# Changing a nanobody against a Chitinophaga peroxiredoxin family protein

Target, a peroxiredoxin family protein from Chitinophaga: MVVIVFSVDCDHCKHLTTDIIKNIDKFKNKQVLMITPFGPQPMAQYYSDFKIANYPTITMASEPTRQIMYFYNLKEFPGVYFYDKKGNLIEKHFEGGVTAADLLK

Starting nanobody, numbered sequentially along the chain: QVQLQESGGGLVQPGGSLRLSCAASGSTIIYSAMGWYRQAPGKQREQVATILKDGSTDYADSVKGRFTISRDNAKNTVYLQMNSLKPEDTAVYYCNAFRTDRRGRIDDSWGQGTQVTVSS

In silico complex, binder last:
């Protein structure tokens, strides 16, 4: 499972979202949870713009209290966090941004 | 960094109205999502209202139809009009400026808060 903490107004986040969608067939067995610290209305706009409803392996949620940002001590969007089947956090670091290929390794 | 100063809090009777102001200095708010959050004693801070740089708004269900957020970019100020106030609206109200740069680096600034008390 991959957790992506994202901003609705972040170019790196939009590029990553597009790249995941372009490669969606490779995600049939990998759940992607996308969480934004923006409210439900800006999230709904982003969801509609990227047609996320077409991609059942992607779940999108709003967490406007920002506790998710503080839990991860996030300094830069997107924050990407990998979990194993037992629910243990596995951290991976990638230079120059994060791609769909990085999420599948 | 932007500095935020809230004003307009006070004691008001149920059914009354207040208008909160948040004056920003040190940086313009035109590139920021602006918001009002509140925290009652012993509770987690919650979103009340957010207004994006394009003017679109989002409200907590508990305040929809009663509260209105607005921004005046020329005055570098954000407002919260609070109508039909209820005792459950009693809290410290915080102004927030939230922005990311093109790389995604987070800039998250908070005011000191203003007390709103709704009591008969």
């Amino acid at each position: 499972m991959v957790v992506i903490v994202f901003s609705v107004d972040c170019d790196h986040c939009k590029h990553l979202t597009t790249d995941i969608i372009k490669n969606i067939d490779k995600f049939k067995n990998k759940q992607v949870l996308m969480i934004t610290p923006f409210g439900p209305q800006p999230m709904a706009q982003y969801y509609s713009d990227f047609k996320i409803a077409n991609y059942p392996t992607i779940t999108m949620a709003s967490e406007p209290t920002r506790q998710i940002m503080y839990f991860y001590n996030l300094k830069e969007f997107p924050g990407v966090y990998f979990y194993d089947k037992k629910g243990n956090l596995i951290e991976k670091h990638f230079e120059g941004g994060v791609t769909a290929a990085d999420l599948l390794k | 960094q932007v500095q935020l100063q809230e004003s307009g809090g006070g004691l008001v009777q149920p059914g009354g109205s207040l208008r909160l102001s948040c004056a920003a200095s040190g940086s313009t708010i035109i590139y920021s999502a602006m918001g009002w959050y509140r925290q009652a004693p012993g509770k987690q801070r919650e979103q009340v209202a957010t207004i994006l740089k394009d003017g679109s708004t989002d409200y907590a269900d508990s305040v929809k139809g009663r509260f209105t957020i607005s921004r005046d970019n020329a005055k570098n100020t954000v407002y919260l009009q609070m109508n039909s106030l209820k005792p459950e609206d009693t809290a410290v109200y915080y102004c927030n400026a939230f922005r990311t740069d093109r790389r995604g680096r987070i800039d998250d600034s908070w005011g000191q808060g203003t007390q709103v008390t709704v009591s008969s």

All structures and outcomes here were computed, and none was confirmed by experiment.

## Tyrosine in place of Leu52

Let's talk about tyrosine in place of Leu52, in the nanobody's CDR2. It helped predicted binding. Leucine had rested against the target's Phe38 and Pro42. Tyrosine kept that packing and added a hydrogen bond to the backbone of Gly39, while the nanobody's Thr100 gained one to the target's Ser7. A flat ring plausibly suited this nonpolar patch, and Tyr52 was carried forward.

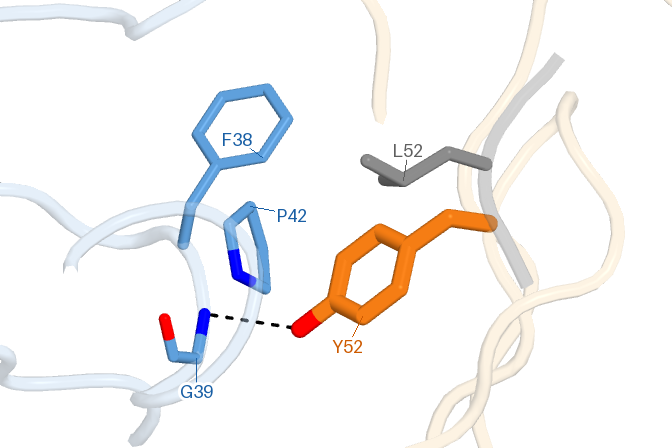
Tyrosine in place of Leu52 near Phe38, Gly39 and Pro42, with the old side chain gray, the new one orange and target residues blue. In every panel, a dashed line is a polar contact in that particular model; the discussion ignores those that don't recur across predictions.

## Asparagine in place of Lys53

For asparagine in place of Lys53, also in CDR2, the predicted outcome was a loss of affinity. Lysine had formed a salt bridge with the target's Asp9. Asparagine, shorter and uncharged, found no lasting partner, which likely explained the loss. Lys53 stayed.

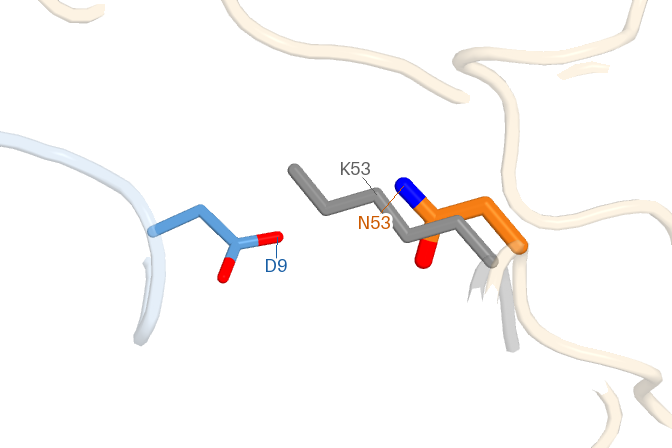
Asparagine in place of Lys53, with the target's Asp9.

## Tryptophan in place of Phe98

When tryptophan in place of Phe98 was introduced into CDR3 of the running best, modelled binding was weakened. Phenylalanine had nestled among the target's Pro37, Phe38, Arg66, Met69 and Phe77. Tryptophan lost Met69, suggesting that the larger ring fitted this site less well. The change was dropped.

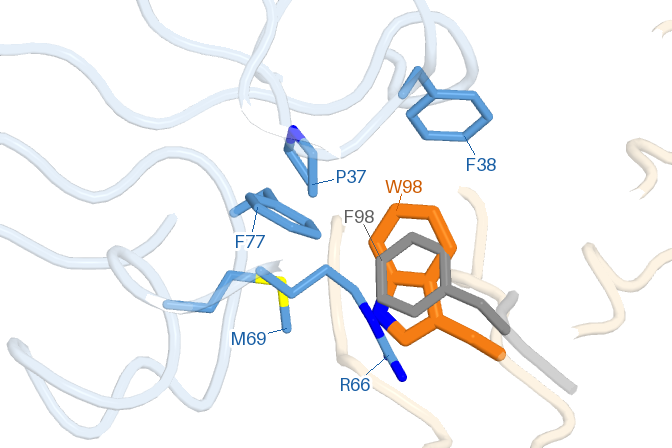
Tryptophan in place of Phe98 among the target's Pro37, Phe38, Arg66, Met69 and Phe77.

## Phenylalanine in place of Tyr52

Consider phenylalanine in place of Tyr52. It helped predicted binding. Without the hydroxyl, the ring lay against the target's Phe38 and Gly39, giving up Pro42 and the hydrogen bond. The pose also shifted, with the nanobody's framework residues Tyr37 and Gln47 now engaging the target's Thr65. The contacts did not clearly explain the gain, but the hydroxyl appeared dispensable. This variant became the running best.

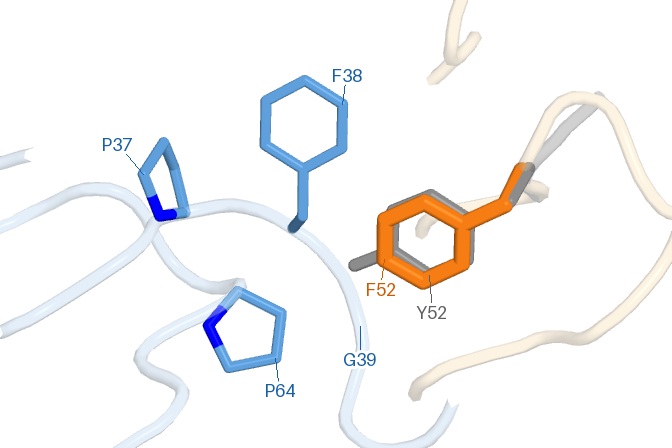
Phenylalanine in place of Tyr52, with the old binder laid onto the new pose, near the target's Pro37, Phe38, Gly39 and Pro64.

## Phenylalanine in place of Ile106

With phenylalanine in place of Ile106, in CDR3, the prediction was a loss of affinity. Isoleucine had packed against the target's Met69 and the loop from Leu74 to Phe77, forming a backbone-to-backbone hydrogen bond with Lys75. Phenylalanine lost that bond and the contact with Glu76. In this setting the ring may have pushed the backbones apart, and Ile106 was retained.

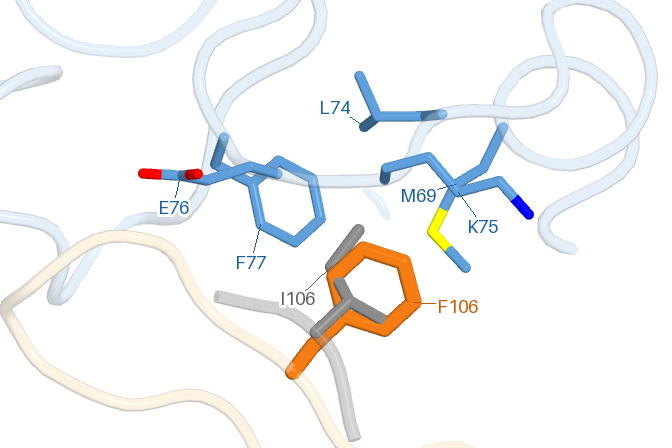
Phenylalanine in place of Ile106 beside the target's Met69 and Leu74 through Phe77.

## Tyrosine in place of Asp58, glutamine in place of Thr100, proline in place of Arg105

When tyrosine in place of Asp58, glutamine in place of Thr100 and proline in place of Arg105 were introduced together, modelled binding was greatly weakened. In CDR2, Asp58 had touched the target's Pro64, whereas tyrosine held no consistent contact. In CDR3, Gln100 kept the target's Phe77 but lost Phe38, and Pro105 traded packing on Glu76 for a glancing touch on Lys75. No single change could be blamed, and none was kept.

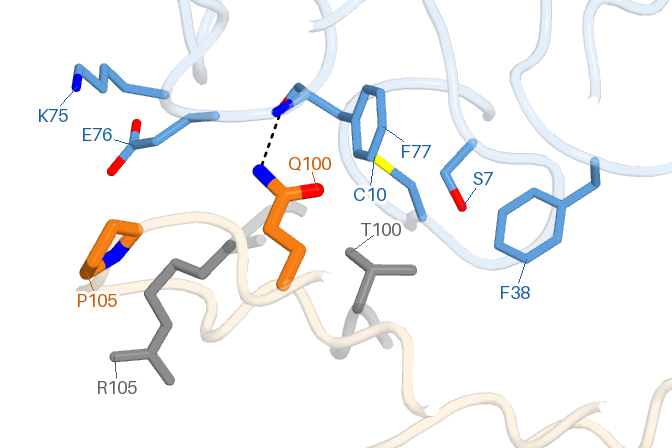
Glutamine in place of Thr100 and proline in place of Arg105, with the target's Ser7, Cys10, Phe38, Lys75, Glu76 and Phe77.

## Asparagine in place of Arg105

Let's turn to asparagine in place of Arg105. It made no real difference to predicted binding. Arginine had leaned on the target's Glu76, while asparagine only grazed Lys75 and Glu76. Despite the opposite charges, arginine had formed no salt bridge there, so perhaps little was at stake. The running best kept Arg105.

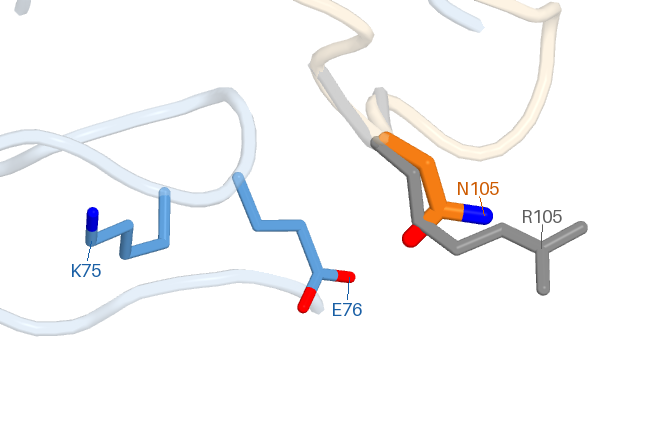
Asparagine in place of Arg105 near the target's Lys75 and Glu76.

## Tyrosine in place of Phe98

For tyrosine in place of Phe98, the computed outcome was a loss of affinity. The ring still met the target's Arg66 and Met69 but no longer reached Pro37 or Phe77. Taken with the tryptophan result, this suggested a snug, mostly nonpolar site with little room for even a hydroxyl. Phe98 remained.

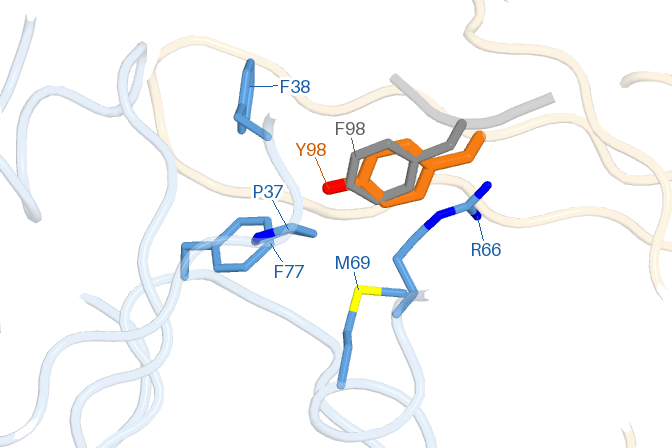
Tyrosine in place of Phe98, with the target's Pro37, Phe38, Arg66, Met69 and Phe77.

## Histidine in place of Gly104

When histidine in place of Gly104 entered CDR3 of the running best, predicted binding was sharply weakened. Glycine had made a backbone-to-backbone hydrogen bond with the target's Phe77. Histidine lost it and settled against the target's His12. Glycine can approach closely and adopt backbone angles that other residues resist, and either property may have mattered. The change was discarded.

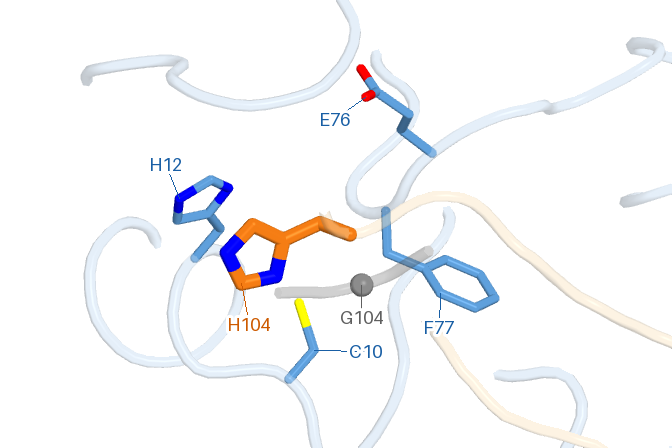
Histidine in place of Gly104 near the target's Cys10, His12, Glu76 and Phe77.

## Valine in place of Thr100

Now take valine in place of Thr100. It hurt predicted binding. These similarly shaped side chains both packed against the target's Phe38 and Phe77, so the contacts did not account for the loss. Threonine's hydroxyl had reached the target's Ser7 or Asp9 in some other variants, hinting that a polar group was useful here. Thr100 stayed.

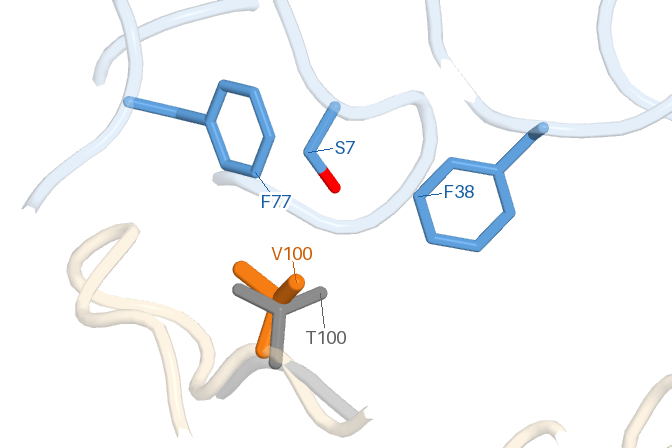
Valine in place of Thr100, with the target's Ser7, Phe38 and Phe77.

## Tryptophan in place of Phe52

With tryptophan in place of Phe52, the predicted outcome was a large loss of affinity. Phenylalanine had covered the target's Phe38 and Gly39, but tryptophan touched only Phe38. Since both phenylalanine and tyrosine had done well here, the double ring was probably too bulky to lie flat on this loop. It was not kept.

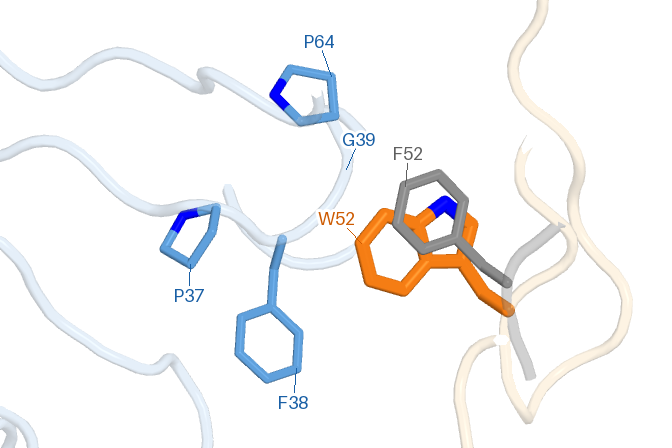
Tryptophan in place of Phe52 near the target's Pro37, Phe38, Gly39 and Pro64.

## Methionine in place of Phe98, isoleucine in place of Arg103, valine in place of Ile106

When methionine in place of Phe98, isoleucine in place of Arg103 and valine in place of Ile106 were introduced into CDR3, modelled binding fell steeply. Met98 gained the target's Phe38 but lost Phe77. Val106 kept the backbone bond to Lys75 but lost Leu74 and Glu76. Arg103 had only skimmed the target, whereas Ile103 made a backbone hydrogen bond to His12. Thinner hydrophobic packing was a plausible cause, though the effects could not be separated. The variant was set aside.

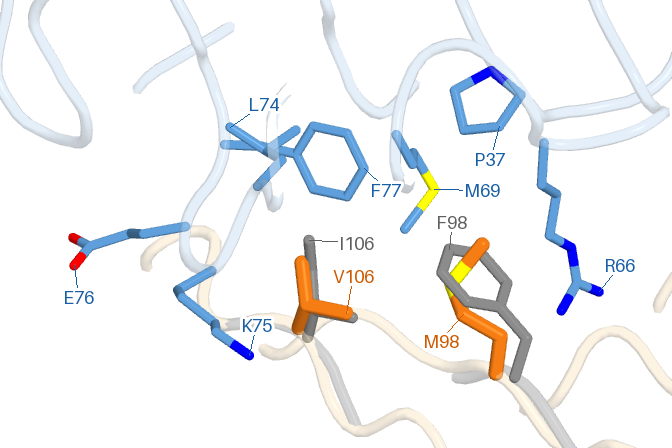
Valine in place of Ile106 and methionine in place of Phe98, with the target's Pro37, Arg66, Met69 and Leu74 through Phe77.

## Tyrosine in place of Phe52, phenylalanine in place of Ile106, glutamate in place of Asp108

Let's talk about tyrosine in place of Phe52, phenylalanine in place of Ile106 and glutamate in place of Asp108. Together they helped predicted binding. Tyr52 regained the target's Pro42 and the hydrogen bond to Gly39. Phe106 again lacked the backbone bond to Lys75, but this time kept all of isoleucine's packing partners. In CDR3, Glu108 preserved aspartate's salt bridge with the target's Arg66 and its contacts with Tyr70, and the longer chain also packed along Arg66.

Tyr52 and Phe106 had each been the poorer option in single comparisons. Glu108 was never tested alone, so the gain could have come from it or from the combination. All three changes were carried forward.

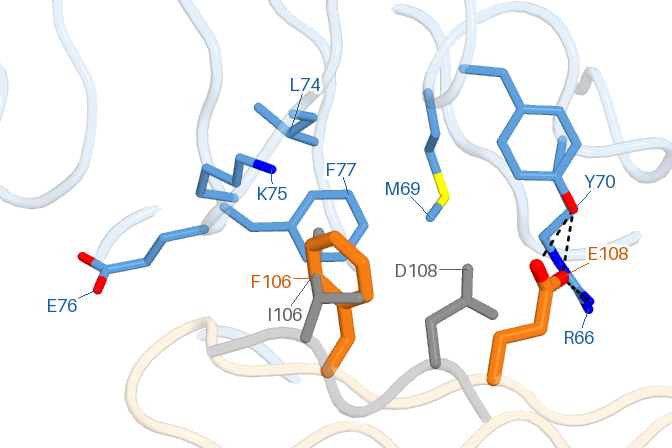
Phenylalanine in place of Ile106 and glutamate in place of Asp108, with the target's Arg66, Met69, Tyr70 and Leu74 through Phe77.

## Methionine in place of Arg105

For methionine in place of Arg105, the prediction was essentially no change in affinity. In the new running best, arginine only brushed the target's Glu76, and methionine packed against it more fully. As with asparagine, neither charge nor this peripheral contact seemed to matter much. Arg105 was left in place.

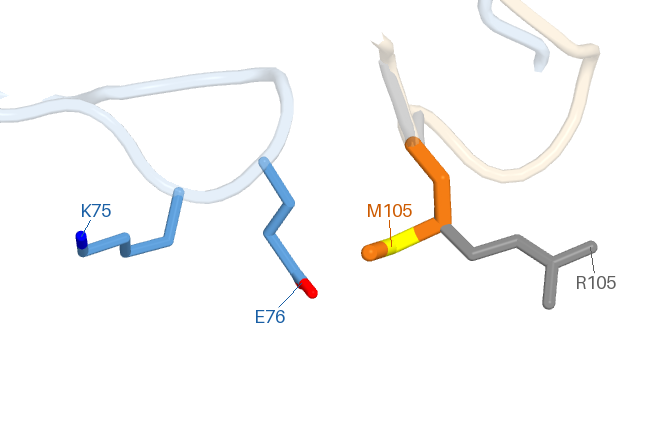
Methionine in place of Arg105 beside the target's Lys75 and Glu76.

## Methionine in place of Asp58

When methionine in place of Asp58 was introduced into the running best, computed binding was greatly weakened. Aspartate had sat against the target's Gly39, Pro40 and Gln41, hydrogen bonding to the backbone of Gln41. Methionine touched only Pro40 and Pro64. A short carboxylate suits the exposed backbone NH groups at the start of a helix, and methionine probably could not fill that role. Asp58 stayed.

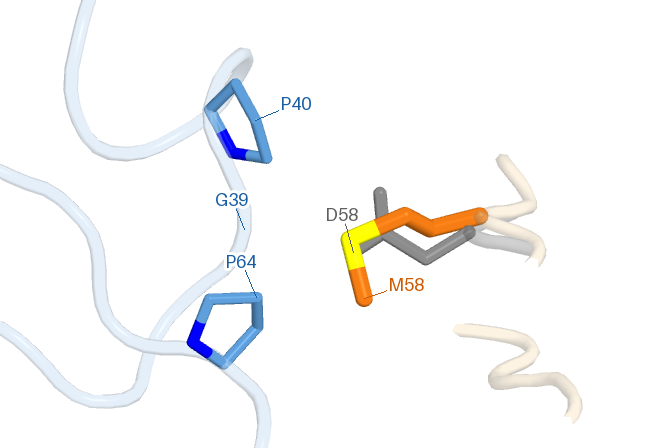
Methionine in place of Asp58, with the old binder laid onto the new pose, near the target's Gly39, Pro40 and Pro64.

## Tyrosine in place of Phe106

Consider tyrosine in place of Phe106. It left predicted binding about the same. Tyrosine kept the target's Met69 and Phe77, but exchanged packing along Leu74, Lys75 and Glu76 for a hydrogen bond to the backbone of Leu74. The gain and loss may have offset each other. The running best retained Phe106.

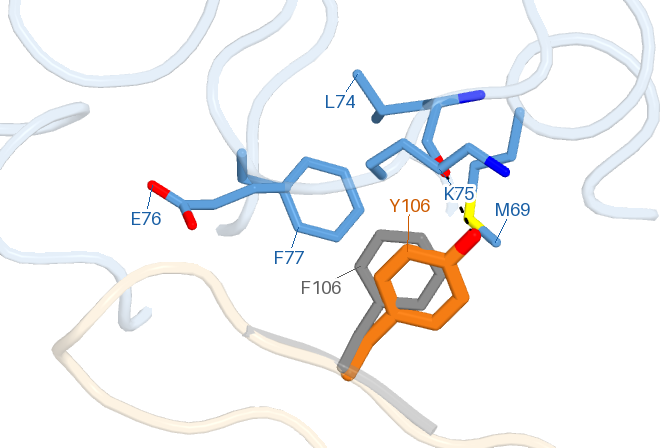
Tyrosine in place of Phe106, with the target's Met69 and Leu74 through Phe77.

## Asparagine in place of Arg102

With asparagine in place of Arg102, in CDR3, the predicted outcome was no appreciable change in affinity. Both residues packed against the target's Asp11 and formed a backbone-to-backbone hydrogen bond with it. Asparagine added a further hydrogen bond without evident benefit, suggesting that the side chain mattered little. Arg102 remained.

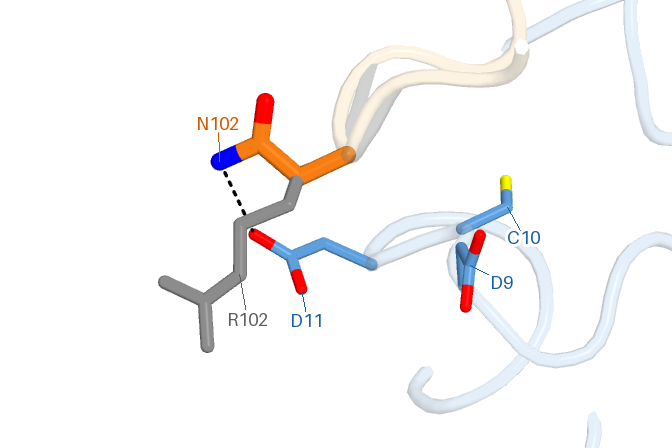
Asparagine in place of Arg102 near the target's Asp9, Cys10 and Asp11.

## Serine in place of Asp58, glutamine in place of Asn96, aspartate in place of Gly104

When serine in place of Asp58, glutamine in place of Asn96 and aspartate in place of Gly104 were introduced together, predicted binding was severely weakened. The original residues had hydrogen bonded to the target's Gln41, Arg66 and Phe77, respectively. The variant could not be placed reliably on the target, so its contacts were unknown. Positions 58 and 104 had already been sensitive to single changes, but the share of each change here was unresolved. None was kept.

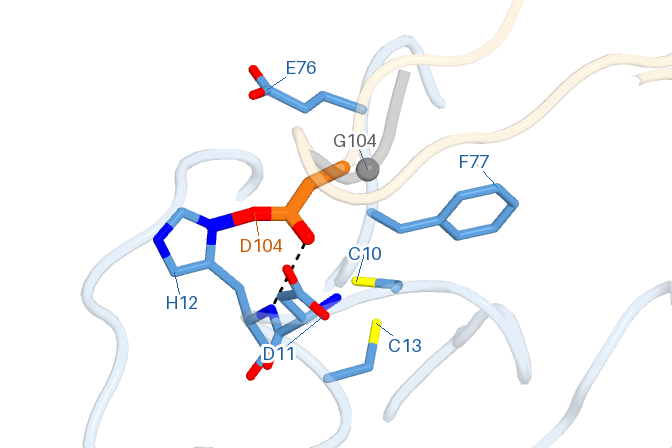
Aspartate in place of Gly104, with the target's Cys10 through Cys13, Glu76 and Phe77.

## The final design

The best design overall carried tyrosine in place of Leu52, phenylalanine in place of Ile106 and glutamate in place of Asp108. It was predicted to bind far better than the starting nanobody, and its interface was modelled with confidence.

Final sequence: QVQLQESGGGLVQPGGSLRLSCAASGSTIIYSAMGWYRQAPGKQREQVATIYKDGSTDYADSVKGRFTISRDNAKNTVYLQMNSLKPEDTAVYYCNAFRTDRRGRFDESWGQGTQVTVSS

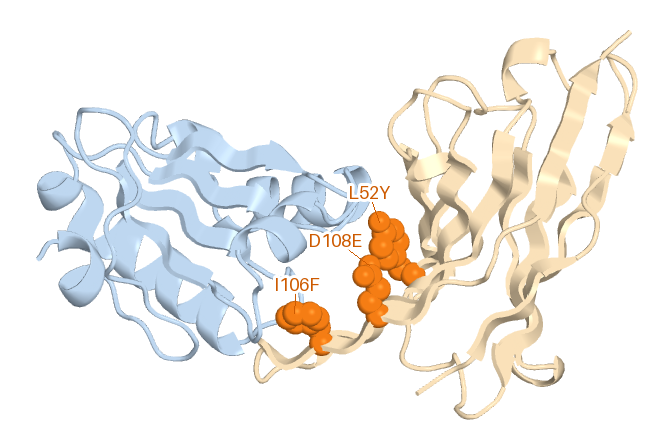
The final complex, with the target pale blue, the nanobody pale orange and side chains that differ from the start as orange spheres.

## What this target wanted from a binder

The predictions favored closely fitted hydrophobic side chains. Nanobody position 98 did best with phenylalanine, set among the target's Pro37, Phe38, Arg66, Met69 and Phe77. Position 52 called for a single aromatic ring against the target's Phe38. Position 106, facing the target's Met69 and Leu74 through Phe77, depended on context: isoleucine beat phenylalanine in a direct comparison, yet the best design held phenylalanine, with tyrosine about equal.

Around this core, the predictions favored the nanobody's Lys53 paired with the target's Asp9, Asp58 at the helix start near Gln41, a small polar Thr100, and Gly104 against the backbone of Phe77. The target's Arg66 was held by the nanobody's Tyr37, Asn96 and an acidic residue at 108, though no single change tested these contacts.

The changes to avoid were tryptophan at 52 or 98, a hydroxyl on the ring at 98, added bulk at 104, and loss of the charged residues at 53 and 58 or the hydroxyl at 100. Positions 102 and 105 tolerated the single changes tried, but extra contact there brought no predicted gain.